Antibody substitutions against a FeoC domain protein

The binder, an antibody Fv, covers a surface formed by two helices, nearby loops and part of a strand. That surface belongs to the HTH-type FeoC domain-containing transcriptional regulator from Paracoccaceae.

Target sequence: MLMDIRAYVQDRGRASLSDIALHFRRDPEALRGMLAHWVAKGTLRHQIAAPSCAKSTGCGGCSCDASGFETYEFIAPAAEFGS

Starting binder: VH: QVQLQESGAGLVKPSETLSLTCGVAGGSISGYLWSWIRQPPGKGLEWIGEISVGVSPFYNPSLKSRVTISVDTSKSQFSLKLSSVTAADTAVYYCARDGGNSPYSDTLDYWGQGTLVTVSS VL: DIQMTQSPSILSASVGDRVTITCRASQSIYKYLAWYQQKPGKAPTLVIYDASKLQSGVPSRFSGTESGTEFTLTISSLQPDDFATYYCQQLYFDPITFGQGTKLEIK

Folding the sequences together gives this model.
Amino acid sequence: MLMDIRAYVQDRGRASLSDIALHFRRDPEALRGMLAHWVAKGTLRHQIAAPSCAKSTGCGGCSCDASGFETYEFIAPAAEFGS
Amino acid sequence: QVQLQESGAGLVKPSETLSLTCGVAGGSISGYLWSWIRQPPGKGLEWIGEISVGVSPFYNPSLKSRVTISVDTSKSQFSLKLSSVTAADTAVYYCARDGGNSPYSDTLDYWGQGTLVTVSS
Amino acid sequence: DIQMTQSPSILSASVGDRVTITCRASQSIYKYLAWYQQKPGKAPTLVIYDASKLQSGVPSRFSGTESGTEFTLTISSLQPDDFATYYCQQLYFDPITFGQGTKLEIK
Repeated sequence: MLMDIRAYVQDRGRASLSDIALHFRRDPEALRGMLAHWVAKGTLRHQIAAPSCAKSTGCGGCSCDASGFETYEFIAPAAEFGS
Repeated sequence: QVQLQESGAGLVKPSETLSLTCGVAGGSISGYLWSWIRQPPGKGLEWIGEISVGVSPFYNPSLKSRVTISVDTSKSQFSLKLSSVTAADTAVYYCARDGGNSPYSDTLDYWGQGTLVTVSS
Repeated sequence: DIQMTQSPSILSASVGDRVTITCRASQSIYKYLAWYQQKPGKAPTLVIYDASKLQSGVPSRFSGTESGTEFTLTISSLQPDDFATYYCQQLYFDPITFGQGTKLEIK
């Protein structure tokens, strides 16, 4: 699973937490620990976009799944190529 | 330097559970992956599975139904249980640390000395 | 599962020889390949990581290269200490898999 998650994000360049959770059929919270491993190693970069619900007064009953606003990006190894 | 040492019974009866512990010294058990690998006498290496602190373990699908790997941070140890063993499970069992060298991959940079486990009636 | 196929299974060589061991992956694994050396009765030791990077403490006569799904370990001038079994390992997809090994023997 841990290698498969890294490989999935690498093949796509970046992926949302919700997309990853859907693909692997796993709870997004269970995946955060695995993704955090790769973020700590510098393999992935974690980004959180502000939810659109936070900008609108009309989002009183909307389901704001933060996992859809979180993305993970594969970091190409510029350090190997670039001095 | 990180030092790894396997311990456990070297002889296990068929259908019983093989149980091993790996002690980790000279470094943190947190922040790394920890693997079990086995090698039948005169044969190649087979990855059994891995664990890290706070993350569910991953197992080789060929063994998944019989394997449990766990970590005990208070003792700086991780463990292997393999249930329902047969003669095919006779091997040298190694513990190893994966990952410290590269943002790409977790290579097995430190290995224990290995312990032979024989499954015999 | 990604199959790793090593060749040759056994390689006979003399001290001072240049030797090459190959490993082919059944699909693309990018740079996610390691090489290990194992001497009889001992645990494997890491030689090469990320396909081509030399592990600390490993002599510079060892090198790794890649071309597509084919990976090579080269020893430029074989020393007595280099007679061992060598394994490649892929780390791109789960489960992590090893090649079957190449035994490097005295000719």

All structures and binding effects here are computed predictions, not experimental findings. Binder residues are labelled heavy or light and numbered sequentially along each chain; all others are the target's. Each round is compared with the parent, the best design so far, which is replaced only when substitutions are carried forward.

1. Does changing heavy Phe58 to Asp and heavy Tyr104 to Pro strengthen or weaken the complex? Result: it is predicted to weaken it greatly. In the parent, heavy Phe58 (CDR-H2) rests on Met1, while heavy Tyr104 (CDR-H3) lies against Phe74 and Pro77 and hydrogen-bonds through its backbone to Arg6. The variant cannot be placed reliably. Proline may distort the loop, but this round cannot separate the two substitutions.

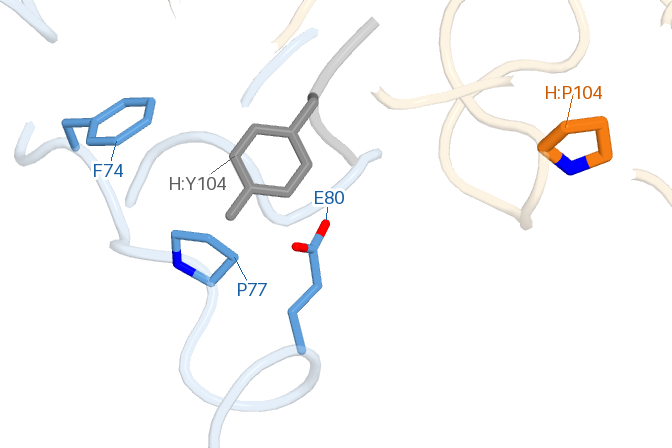
Heavy Tyr104 (gray) to Pro (orange) on the parent's pose, with target Phe74, Pro77 and Glu80 in blue. Each close-up shows one of several predicted models, with close polar atoms joined by dashes; the text follows the consensus of the predictions, so the two can differ.

2. How is binding affected by heavy Phe58 to Trp? Result: very negatively, the model predicts. The phenyl ring sits against Met1, and with tryptophan no dependable binding position emerges. The larger ring may not fit beside the target's N-terminus.

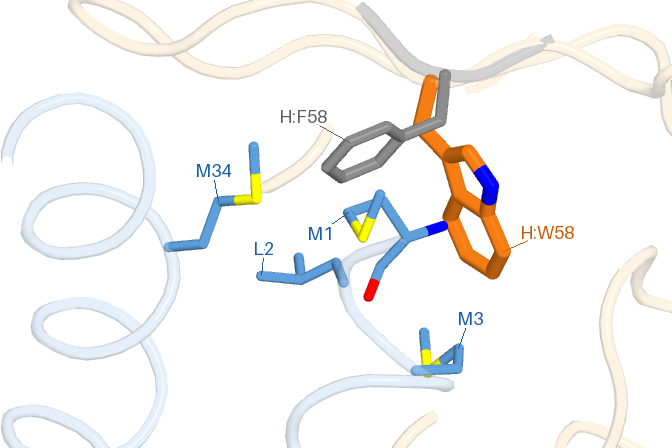
Heavy Phe58 to Trp on the parent's pose, near target Met1, Leu2, Met3 and Met34.

3. Is light Tyr32 to Ser likely to strengthen binding? Result: no, it is predicted to be about neutral. This CDR-L1 tyrosine lies against Arg6 and Gln10 and hydrogen-bonds to the latter. Serine only grazes Arg6, but light Tyr92 now meets Gln10, which may compensate.

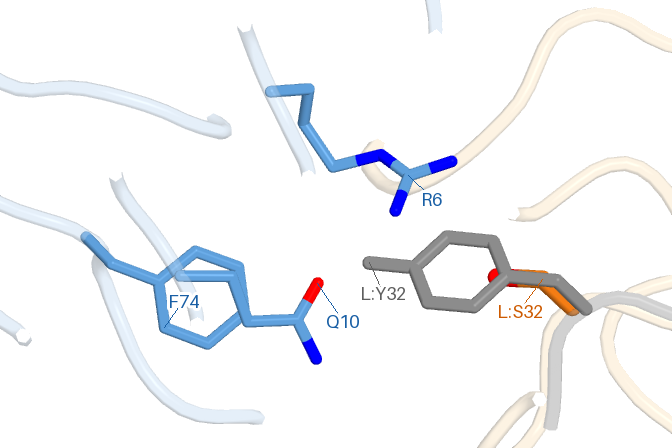
Light Tyr32 to Ser, with target Arg6, Gln10 and Phe74.

4. In what direction, if any, would heavy Tyr104 to Gln move binding? Result: sharply downward in the prediction. The model no longer settles on a complex. Glutamine could still make the backbone hydrogen bond to Arg6, so the likelier loss is the aromatic ring against nonpolar Phe74 and Pro77.

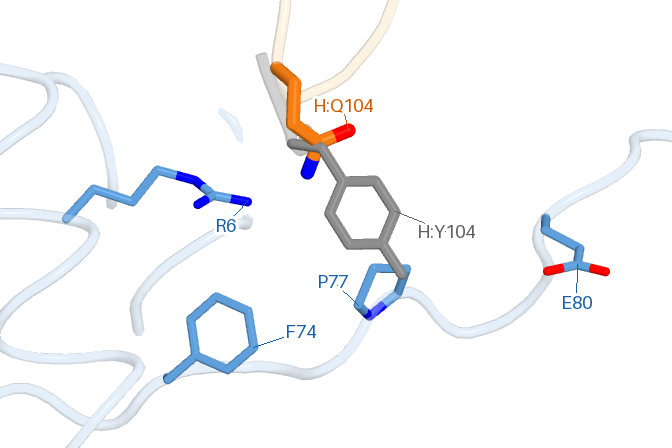
Heavy Tyr104 to Gln, with target Arg6, Phe74, Pro77 and Glu80.

5. Say we change light Phe93 to Arg: gain, loss or no real change in binding? Result: a predicted gain. The CDR-L3 phenylalanine touches Asp4 and Ala7. Arginine keeps the Ala7 contact and forms salt bridges with Asp4 and Asp11, so its positive charge appears to suit this acidic helix face. Elsewhere, heavy Asp106 gains contact with Trp38, and light Ile96 with Met3. The substitution is carried forward.

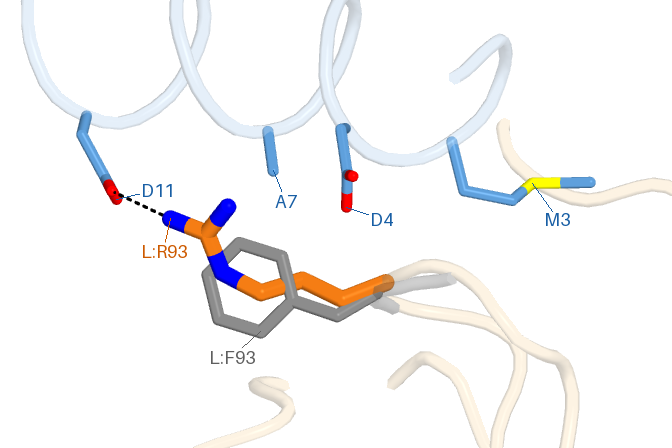
Light Phe93 to Arg, with target Asp4, Ala7 and Asp11.

6. Should the light Lys31 to Ser variant bind worse than the parent? Result: no, it is expected to bind better. Neither residue makes steady target contact from this CDR-L1 position, and heavy Tyr104 loses a hydrogen bond to the Ala76 backbone. The contacts do not explain the improvement. The serine is carried forward.

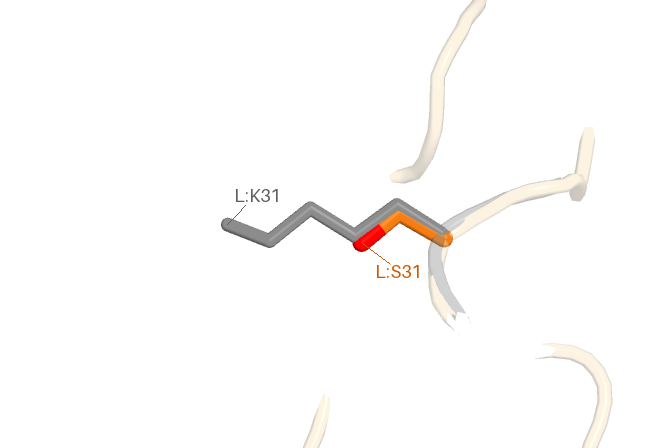
Light Lys31 to Ser, with no target residue close enough to draw.

7. Do heavy Tyr104 to Glu and light Tyr32 to Phe together strengthen or weaken the complex? Result: they weaken the modelled complex. Glutamate retains Pro77 but gives up contact with Thr43 and Phe74, along with hydrogen bonds to Arg6 and the Ile75 backbone. Light Phe32 still meets Arg6 and Gln10 but has no hydroxyl to bond with Gln10. Either substitution could be responsible, and a renewed salt bridge from light Arg93 to Asp4 does not offset the losses.

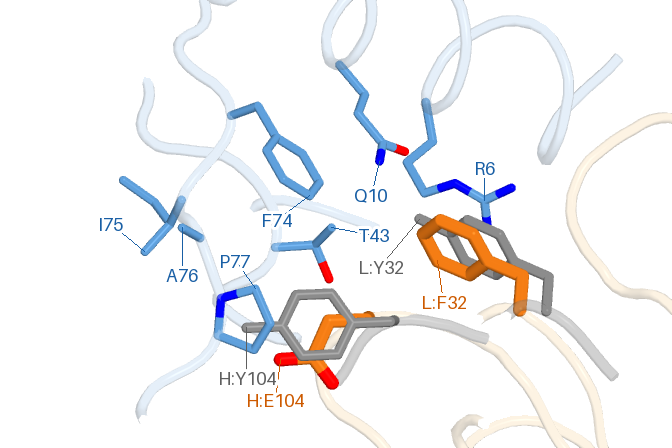
Heavy Tyr104 to Glu and light Tyr32 to Phe, with target Arg6, Gln10, Thr43, Phe74 and Pro77.

8. How is binding affected by heavy Leu33 to Ile? Result: positively, by prediction. Leucine in CDR-H1 touches Leu2, whereas isoleucine reaches both Leu2 and His37. Branching closer to the backbone seems to fit this spot better, although heavy Tyr104 loses its hydrogen bond to the Ile75 backbone. The isoleucine is carried forward.

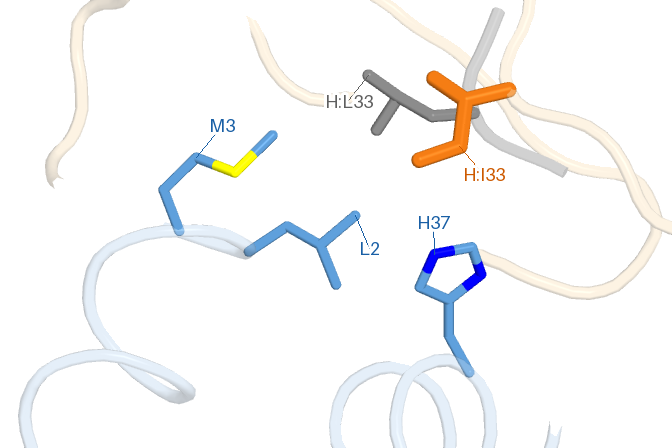
Heavy Leu33 to Ile, with target Leu2, Met3 and His37.

9. Are heavy Phe58 to Lys and light Tyr32 to Phe together likely to strengthen binding? Result: no, they are predicted to weaken it severely. The parent's residues contact Met1 and the Arg6/Gln10 patch, respectively; the variant has no trustworthy placement. A long, positive lysine may sit poorly by the N-terminus, though its effect is not isolated.

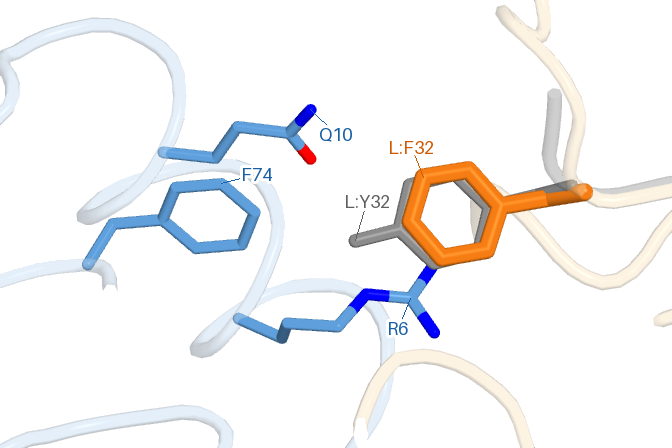
Light Tyr32 to Phe, with target Arg6, Gln10 and Phe74.

10. In what direction, if any, would heavy Ser105 to Phe move binding? Result: steeply downward, as computed. Both residues hydrogen-bond to Lys41 through the CDR-H3 backbone, and heavy Tyr104 even gains contact with Ala76. The contacts leave the drop unexplained, though a bulky ring might strain the loop.

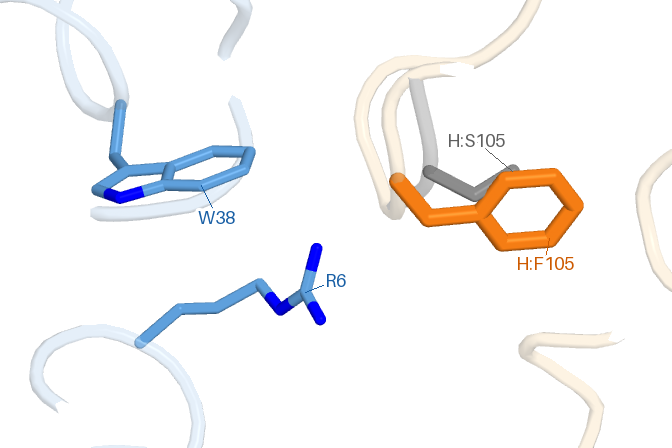
Heavy Ser105 to Phe, with target Arg6 and Trp38.

11. Say we change light Leu91 to Trp: gain, loss or no real change? Result: a large predicted loss. This CDR-L3 leucine holds Arg6 through a backbone hydrogen bond. With tryptophan the binder's position becomes uncertain, perhaps because the extra bulk displaces that backbone.

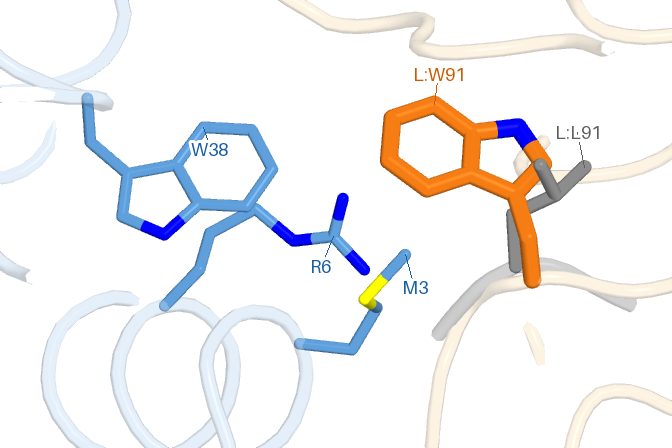
Light Leu91 to Trp, with target Met3, Arg6 and Trp38.

12. Should the light Asp94 to Arg variant bind worse than the parent? Result: yes, it is expected to bind far worse. Despite the like charge of nearby Asp4, this CDR-L3 aspartate hydrogen-bonds to the target backbone from Met1 through Asp4. A carboxylate suits the exposed amide groups at the start of a helix. Arginine presumably cannot cap the helix this way, and no reliable complex emerges.

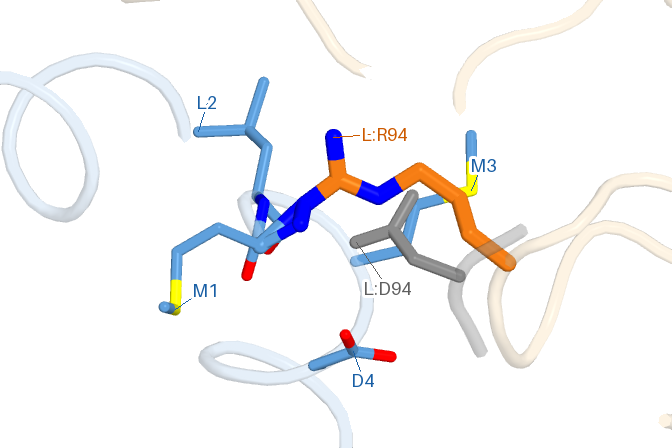
Light Asp94 to Arg, with target Met1 through Asp4.

13. Does heavy Asp106 to Tyr strengthen or weaken the complex? Result: it weakens it in the model. The CDR-H3 aspartate touches Met3 and Trp38 and forms a salt bridge with Lys41. Tyrosine touches all of these and hydrogen-bonds to His37, but the salt bridge is gone. Charge pairing appears to matter more here than broader contact.

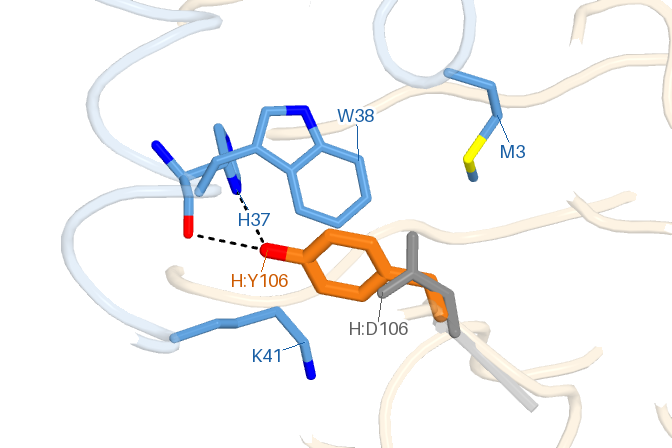
Heavy Asp106 to Tyr, with target Met3, His37, Trp38 and Lys41.

14. How is binding affected by light Tyr92 to Lys? Result: negatively, the model predicts. Lysine keeps this CDR-L3 position's backbone bond to Arg6 and its contact with Ala7, but loses the hydrogen bond to Asp11 without forming a salt bridge. Light Asp94 also loses contacts with Asp4, and heavy Asp98 its salt bridge with Lys41. These losses seem to outweigh new bonds from heavy Tyr104 to the Ile75 and Ala76 backbone.

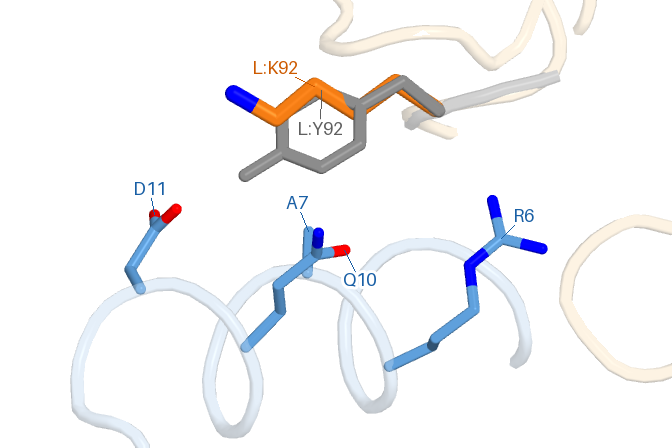
Light Tyr92 to Lys, with target Arg6, Ala7, Gln10 and Asp11.

15. Is heavy Tyr104 to Arg likely to strengthen binding? Result: no, it is predicted to weaken it. Arginine keeps Pro77 and adds a salt bridge with Glu80, but loses Phe74 and the backbone bond to Arg6. Heavy Asp98 also parts from Lys41. A new charge pair apparently cannot replace the seated aromatic ring.

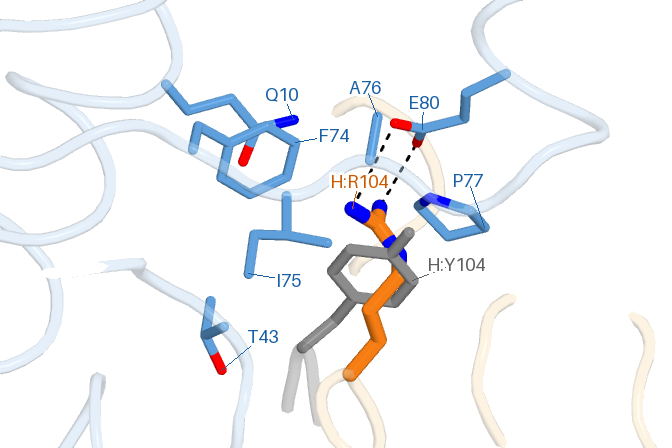
Heavy Tyr104 to Arg, with target Phe74, Pro77 and Glu80.

16. In what direction, if any, would heavy Ser52 to Leu plus light Ile96 to Thr move binding? Result: upward, as computed. In CDR-H2, leucine rests against His37, which serine only brushes, while in CDR-L3 threonine largely gives up isoleucine's contact with Met3. Heavy Tyr104 regains its bond to the Ile75 backbone. Better coverage of His37 is a plausible cause, but neither substitution is tested alone. Both are carried forward.

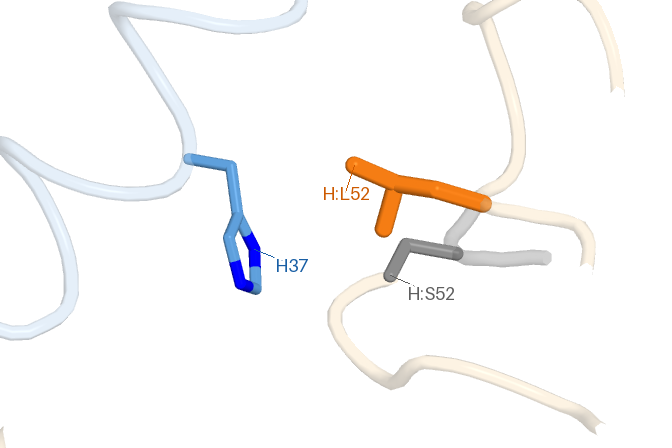
Heavy Ser52 to Leu, with target His37.

17. Say we change heavy Phe58 to Asp alone: gain, loss or no real change? Result: no real change in predicted binding. Aspartate still touches Met1 and adds a hydrogen bond to its backbone, which may balance the lost ring. This points toward proline as the problem in round 1, although the parent differs. Heavy Phe58 stays.

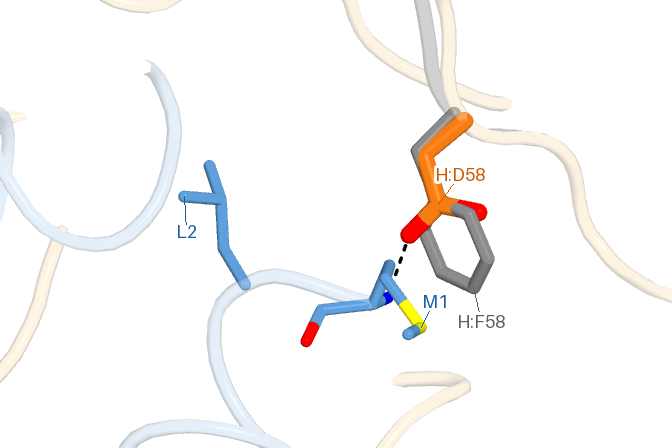
Heavy Phe58 to Asp, with target Met1 and Leu2.

The best design comes from round 16. It combines heavy Leu33 to Ile and Ser52 to Leu with light Lys31 to Ser, Phe93 to Arg and Ile96 to Thr. It is predicted to bind far better than the start, with moderate confidence in the modelled interface.

Final binder: VH: QVQLQESGAGLVKPSETLSLTCGVAGGSISGYIWSWIRQPPGKGLEWIGEILVGVSPFYNPSLKSRVTISVDTSKSQFSLKLSSVTAADTAVYYCARDGGNSPYSDTLDYWGQGTLVTVSS VL: DIQMTQSPSILSASVGDRVTITCRASQSIYSYLAWYQQKPGKAPTLVIYDASKLQSGVPSRFSGTESGTEFTLTISSLQPDDFATYYCQQLYRDPTTFGQGTKLEIK

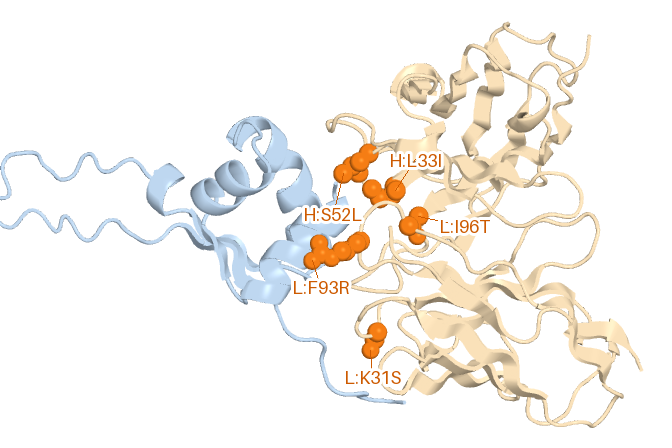
The final complex, with the target pale blue, the binder pale orange and side chains that differ from the start as orange spheres.

Along the target's first helix, the predictions favor a capping aspartate at light 94, arginine at light 93 facing the acidic residues, and tyrosine at light 92 bonding to Asp11. On the other helix, they favor aspartate at heavy 106 to pair with Lys41, and aliphatic side chains against His37: isoleucine at heavy 33 and, less certainly, leucine at heavy 52. Against Phe74 and Pro77, they prefer tyrosine at heavy 104 to every replacement tried. Serine is favored at light 31 and tolerated at light 32, as is aspartate at heavy 58. The predictions argue against large rings at heavy 105 and light 91, tryptophan at heavy 58, and positive side chains at light 92 or 94, even with acidic target residues nearby.